# A nanobody against an XRE-type helix-turn-helix protein

The target is a predicted DNA-binding protein from Alphaproteobacteria with an XRE-type helix-turn-helix domain, and the binder is a 114-residue nanobody. All structures and binding outcomes here are computed, and none has been measured experimentally.

Target sequence: MVETESVSYTNDTAFHALGLEDADEMVVRADLMRAIGQIIATRGLTQSQAGALMGLDQPRVSDLVQGRISRFSTDRLLRALRDLGQDVNIRVTPAAGQEKGTIRVAS

Starting nanobody: QVQLQESGGGLVQAGGSLRLSCAASGSISNASSMGWYRQAPGKQREFVAISLDDGTYYAGSVKGRFTISRDNAKNTVYLQMNSLEPEDTAVYYCNVFIFLTDYWGQGTQVTVSA

Predicted starting complex, target first:
Amino acid sequence: MVETESVSYTNDTAFHALGLEDADEMVVRADLMRAIGQIIATRGLTQSQAGALMGLDQPRVSDLVQGRISRFSTDRLLRALRDLGQDVNIRVTPAAGQEKGTIRVAS
Amino acid sequence: QVQLQESGGGLVQAGGSLRLSCAASGSISNASSMGWYRQAPGKQREFVAISLDDGTYYAGSVKGRFTISRDNAKNTVYLQMNSLEPEDTAVYYCNVFIFLTDYWGQGTQVTVSA
Repeated sequence: MVETESVSYTNDTAFHALGLEDADEMVVRADLMRAIGQIIATRGLTQSQAGALMGLDQPRVSDLVQGRISRFSTDRLLRALRDLGQDVNIRVTPAAGQEKGTIRVAS
Repeated sequence: QVQLQESGGGLVQAGGSLRLSCAASGSISNASSMGWYRQAPGKQREFVAISLDDGTYYAGSVKGRFTISRDNAKNTVYLQMNSLEPEDTAVYYCNVFIFLTDYWGQGTQVTVSA
């Protein structure tokens, strides 16, 4: 990383030490964004119409269309799904035979 | 419209290295996500690595051994795979999510023999 400005190495070190958690979140965000795209297509919404429903201004609509996963928090994406008329259900079950569970978006 | 072509797979002995390439046609930007997934026989496709505008992220099983990088002038993403293990044997797929659509390559076979 070339950012010579003040970057908190403590926070970066914690994320690198827990890199599995960061990767899990990015996969979840990607899957939620894929779901949003499918819903927009199914409903025949233009990008402008979808942006209005989700409360996104023009730069954020552009971020969504460009697939900029890091620009959207998981919380924001869950709210966007609700704004598009979806119920979001979360299912928690015991992890089978693993020390840690996994987080994934069900199909 | 984006089309993806993987290359660089092959047969390698455990401990060896391979470098995968994925050339994208069409428009991609530094802000676009590009990643690698893999699928071993009889298993579900699993995440390997992803390059985002804020950094790179890896599955725990490959962290420290694999490195993802991009050459935006060539619209190409790479996966450098070091210290390969038989468990890394799979078809490796390039992925781009853009225009609210997933784009996948056809896959490239990586086989790691003991």

Residues are numbered sequentially along each chain, not by an antibody scheme.

The starting design leans on a largely helical surface. In CDR3, F97 rests against target M33, R34 and G67, L100 meets target G37 and L64, and the F99 backbone hydrogen-bonds to target V65. The nanobody's N95 hydrogen-bonds to target R34, with which D102 forms a salt bridge. CDR2 residues L52 and Y57 cover target M26, while S32 in CDR1 bonds to the backbone of target Q66. This design is the first lead.

## 1. L100V

Following L100V, the target is predicted to be bound far more weakly than by the current lead. The CDR3 leucine lies against target G37 and L64, whereas the valine candidate has no reliable pose. Valine is shorter and branches nearer the backbone, so it may not reach this patch.

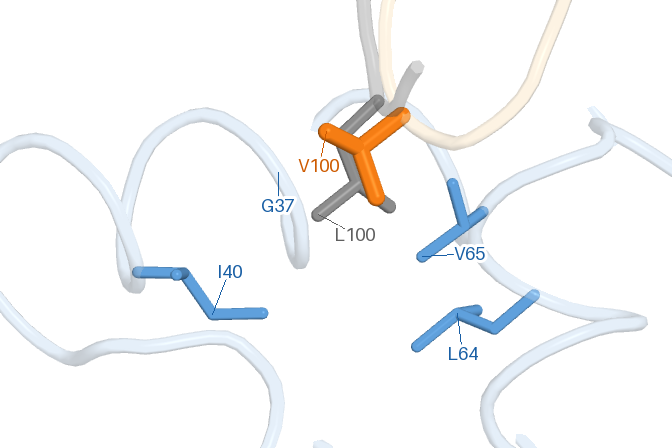
L100V is overlaid on the earlier pose beside target G37, I40, L64 and V65, with the old side chain gray, the new one orange and target residues blue. These views use one predicted model apiece and draw its polar contacts as dashes; the text goes by what most predictions agree on, which may be fewer bonds.

## 2. S33N

For S33N, the predicted binding verdict is favorable. The CDR1 serine only grazes target G67 and I69. Asparagine hydrogen-bonds to the G67 backbone and settles against I69, probably because its amide reaches farther. The neighboring S32 also gains a bond to G67, although Y57 loses touch with target D22. This candidate becomes the current lead.

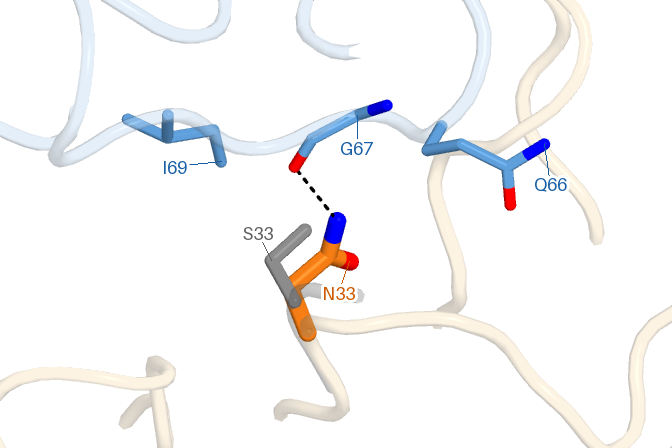
S33N is shown with target Q66, G67 and I69.

## 3. F97W

The F97W variant is expected to bind less avidly than the current lead. Tryptophan touches the same target M33, R34 and G67 as phenylalanine. CDR3 gains contacts with target V65, but L52 leaves target I69 and I98 leaves target Q66, suggesting that the larger ring unsettles the surrounding fit.

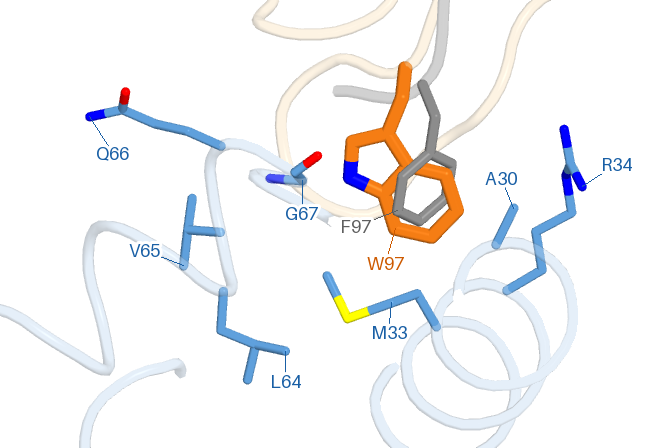
F97W is shown with target M33, R34 and G67.

## 4. Y57E/L100A

With Y57E/L100A, predicted binding falls far below the current lead's, and no dependable pose emerges. In the lead, Y57 covers target A23 and M26, and L100 meets target G37, I40, L64 and V65. Glutamate brings charge to a nonpolar patch and alanine removes most of a hydrophobic side chain, so either could be responsible.

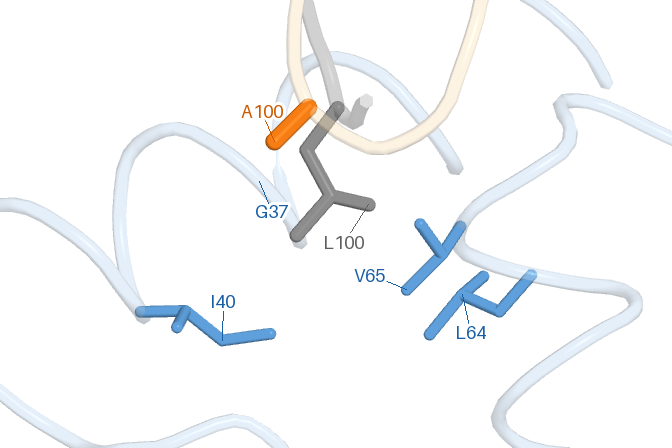
L100A is overlaid on the earlier pose near target G37, I40, L64 and V65.

## 5. S32G/I50L

The computed verdict on S32G/I50L is strongly favorable. Glycine gives up serine's contacts with target G67 and R68 but bonds to Q66 backbone to backbone. In CDR2, isoleucine merely brushes target I69, while leucine lies against target M26. The nanobody's N30 gains a backbone hydrogen bond to R68, and Y57 regains target D22.

A more pliable CDR1 and better coverage of M26 are both plausible causes. The pair joins S33N in the current lead.

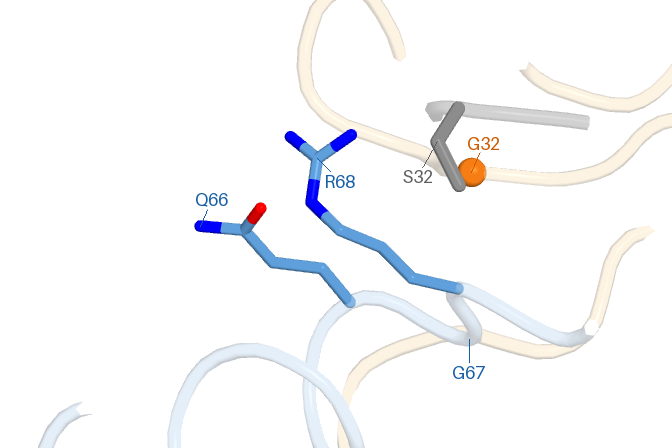
S32G is shown with target Q66, G67 and R68.

## 6. G32L/Y57M

The G32L/Y57M variant is predicted to bind far less avidly than the current lead, and it cannot be placed with confidence. Leucine may crowd the backbone bond between G32 and target Q66, while methionine replaces the flat ring over target D22, A23 and M26 with a flexible chain. Their effects cannot be separated.

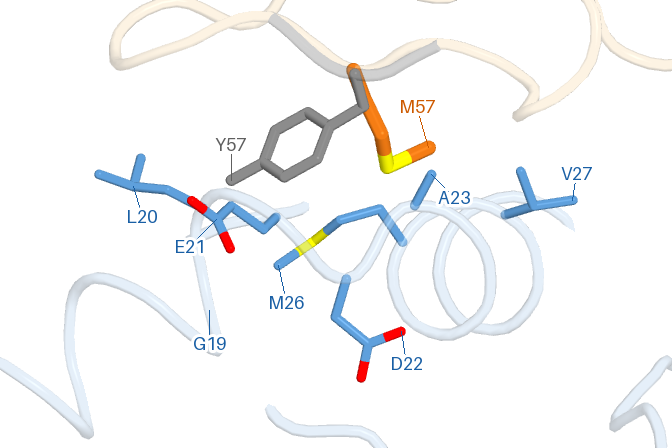
Y57M is overlaid on the earlier pose near target D22, A23 and M26.

## 7. G32S/F97Y

Following G32S/F97Y, modelled binding is much weaker than the current lead's. The restored serine bonds to the backbone of target Q66, G67 and R68, but the nanobody's N30 loses its bond to R68. Tyrosine keeps phenylalanine's partners, target M33, R34 and G67. Burying its hydroxyl could be costly, though the contacts do not reveal which substitution matters.

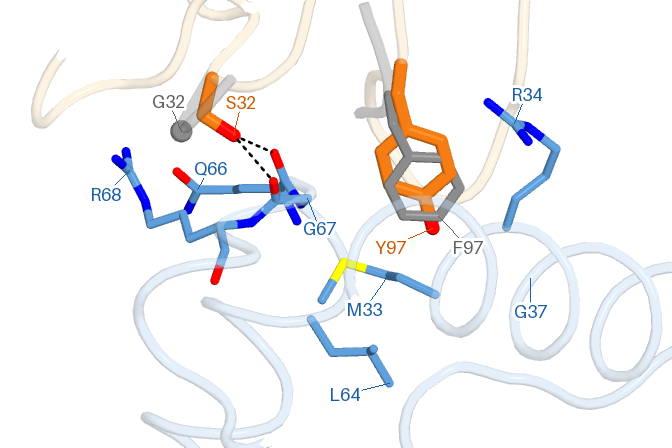
G32S/F97Y is shown with target M33, R34, Q66, G67 and R68.

## 8. D54S/N95L

For D54S/N95L, the predicted verdict is strongly unfavorable, with no trustworthy pose. In the lead, D54 of CDR2 touches target S70 and N95 hydrogen-bonds to target R34. A leucine side chain cannot make that bond, a possible cause, although the loss of aspartate may also contribute.

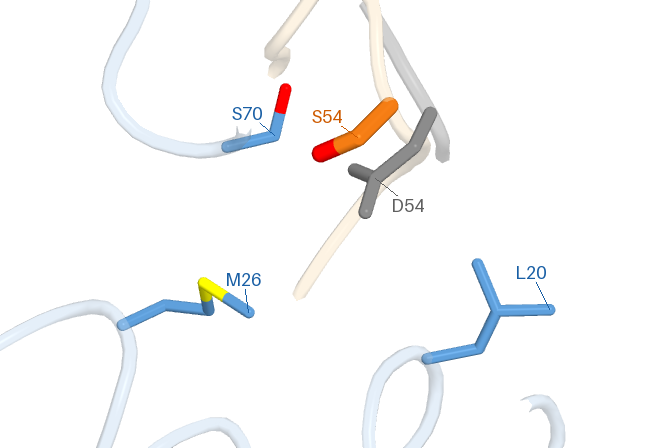
D54S is overlaid on the earlier pose near target L20, M26 and S70.

## 9. L100P

The L100P variant is expected to bind far less avidly than the current lead. Proline touches only target G37, abandoning I40, L64 and V65. The neighboring F99 picks up I40 and L64, but N30 and D53 lose their links to target R68. Proline's short, rigid ring appears unable to stand in for leucine.

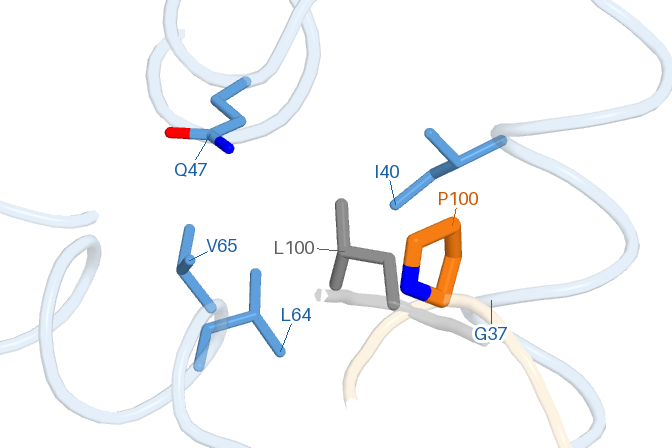
L100P is shown with target G37, I40, L64 and V65.

## 10. N30S/D102P

After N30S/D102P, predicted binding is far poorer than the current lead's, and the pose is uncertain. N30 bonds to target R68 through its backbone, which serine could in principle do too. Proline removes the charge that pairs D102 with target R34 and constrains CDR3, making it the likelier cause, though it is not tested alone.

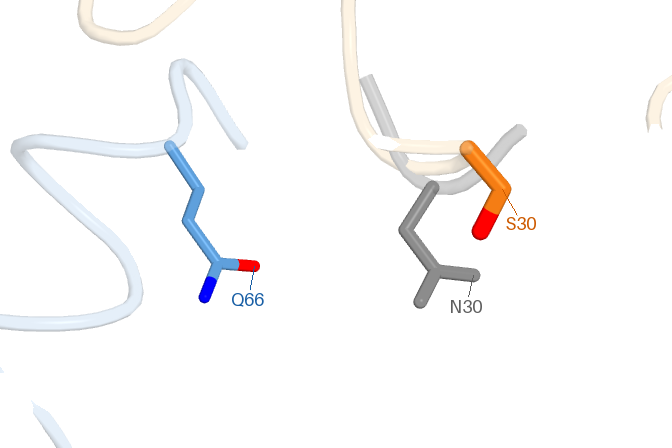
N30S is shown with target Q66.

## 11. L52P/G55D

The computed verdict on L52P/G55D is strongly unfavorable. Proline keeps leucine's contact with target I69 but loses M26, while neither residue at position 55 steadily touches the target. The nanobody's N33 also loses its bond to target G67. Either substitution could reshape CDR2, and new contacts with target A23, V27 and V65 do not compensate.

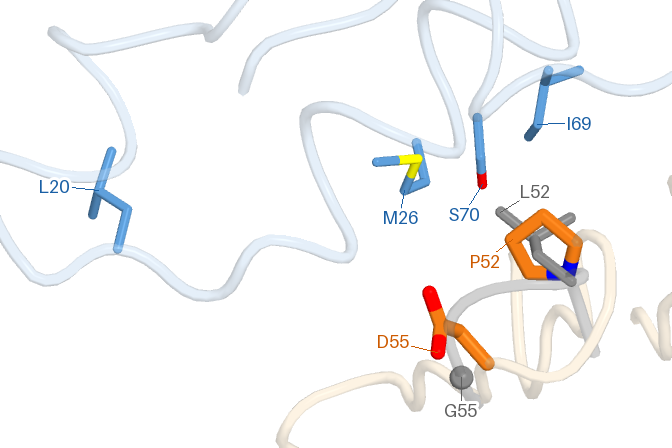
L52P/G55D is shown with target L20, M26, I69 and S70.

## 12. F99L/L100F

The F99L/L100F variant is predicted to bind far less avidly than the current lead. L99 keeps the backbone bond to target V65 and adds packing there. F100 retains leucine's partners and adds target G37 and Q47. However, the nanobody's N30, L50 and D54 lose target R68, M26 and S70, respectively, so the altered CDR3 may pry the other loops away.

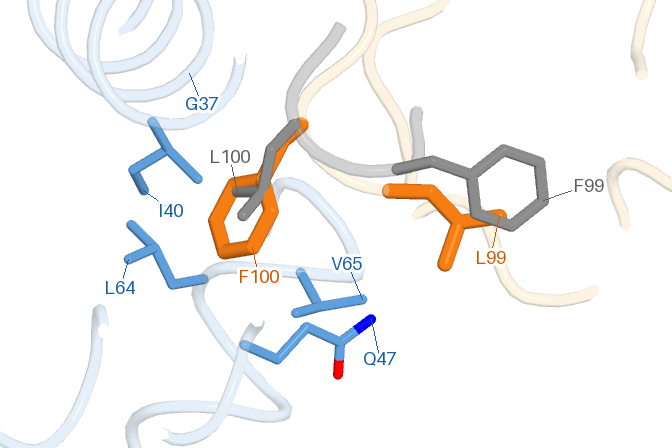
F99L/L100F is shown with target G37, I40, Q47, L64 and V65.

## 13. L52F/F99Y

Following L52F/F99Y, the target is expected to be bound much more weakly than by the current lead. F52 adds target F15 to leucine's M26 and I69, and Y99 preserves the backbone bond to target V65. The nanobody shifts, however, parting its N33 from target G67 and I69, and its Y37 from target R34. Added bulk may force this move.

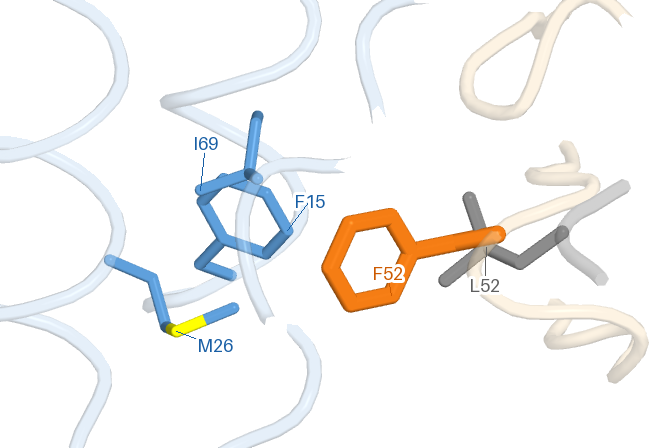
L52F is shown with target F15, M26 and I69, with the old binder overlaid on the new pose.

## 14. N33L

For N33L, the predicted verdict is unfavorable. Leucine contacts target A30, G67 and I69 but cannot make asparagine's hydrogen bond to the G67 backbone. The nanobody's N30 and D53 also let go of target R68. This position seems to reward a well-placed hydrogen bond over extra nonpolar contact.

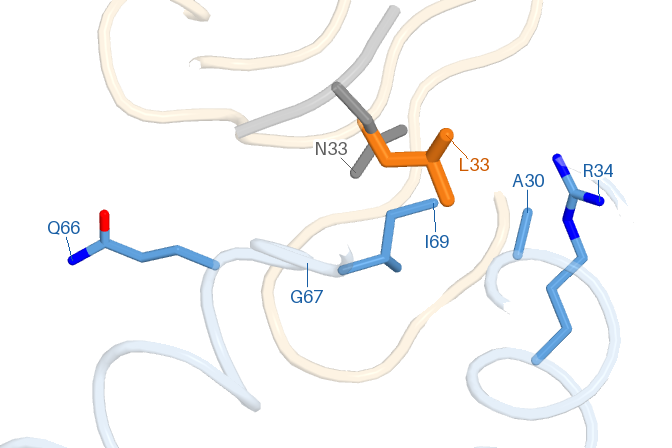
N33L is shown with target A30, G67 and I69.

## 15. Y57V/F99I

The Y57V/F99I variant is expected to bind far less avidly than the current lead. Valine keeps target A23 and M26 but not D22, and isoleucine retains the backbone bond to target V65. The pose shifts, and L50 loses M26. Removing either aromatic ring might loosen the fit.

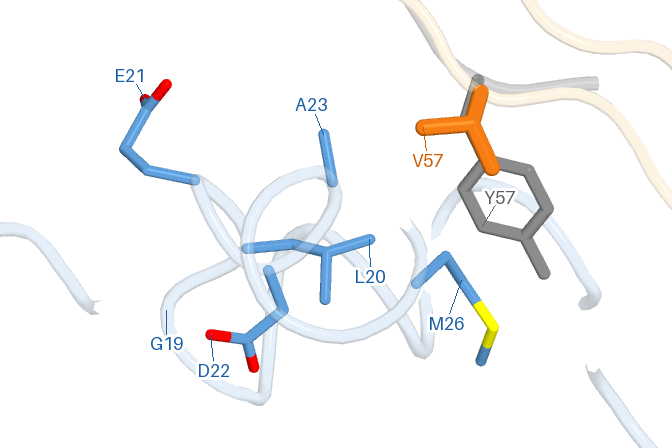
Y57V is shown with target D22, A23 and M26.

## 16. Y57F

With Y57F, the target is predicted to be bound about as well as by the current lead. Phenylalanine still covers target A23 and M26, though contact with D22 lapses, as does the bond from N30 to target R68. The tyrosine hydroxyl thus appears dispensable. The lead keeps Y57.

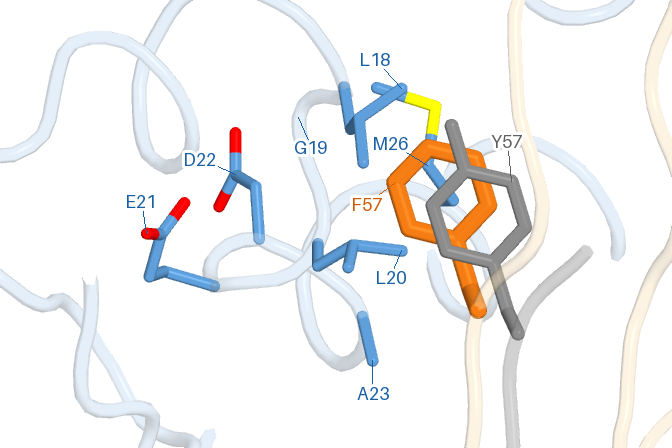
Y57F is shown with target D22, A23 and M26.

## 17. L100S

The computed verdict on L100S is strongly unfavorable. Serine's backbone bonds to target V65, but leucine's packing against I40, L64 and V65 disappears, along with CDR1 bonds to target G67 and R68. As with valine and proline, a shorter side chain probably leaves the hydrophobic patch unfilled.

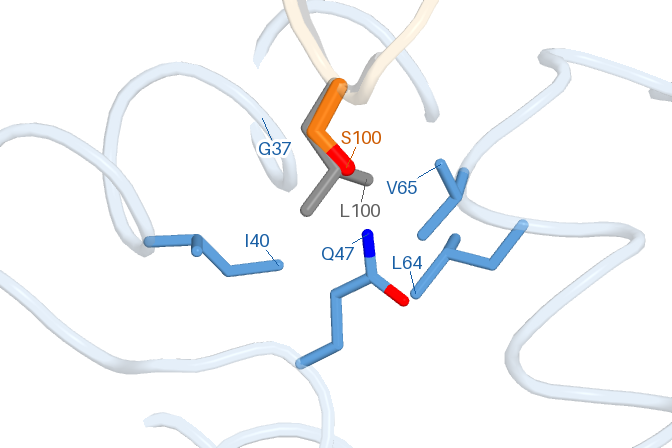
L100S is shown with target I40, L64 and V65.

## What this target wants from a binder

The best design is candidate 5, which carries S32G/S33N/I50L. It has a confidently modelled interface and is predicted to bind far better than the start.

Final nanobody: QVQLQESGGGLVQAGGSLRLSCAASGSISNAGNMGWYRQAPGKQREFVALSLDDGTYYAGSVKGRFTISRDNAKNTVYLQMNSLEPEDTAVYYCNVFIFLTDYWGQGTQVTVSA

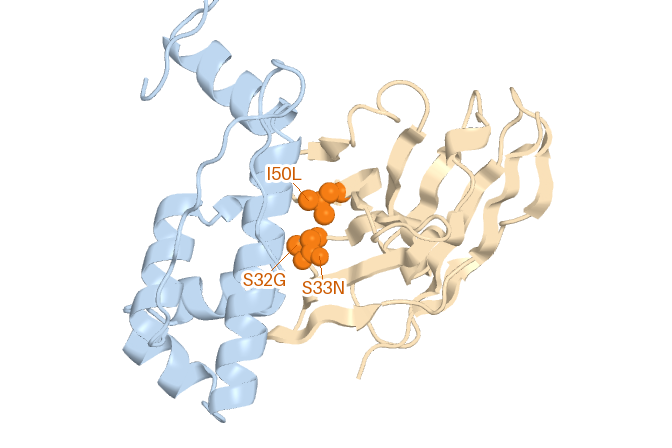
The final complex shows the target in pale blue, the nanobody in pale orange and the side chains that differ from the start as orange spheres.

In CDR3, the predictions favor leucine at 100 against target I40, L64 and V65, and phenylalanine over tryptophan at 97. The F99 backbone bonds to target V65. Polar N95, acidic D102 and framework Y37 surround target R34, although their individual contributions are untested.

In CDR1, the predictions favor asparagine at 33, bonding to the backbone of target G67. Glycine at 32 and leucine at 50 are supported as a pair. CDR2 covers target M26 with L50, L52 and a ring at 57, where tyrosine and phenylalanine serve about equally, while D53 pairs with target R68.

The predictions argue against shortening the side chain at 100 or making position 33 nonpolar. Proline in the contact loops and added bulk at 52 or 100 also fare poorly, though mostly in paired substitutions. Extra contacts at one position are a poor guide when they come at the expense of the other loops.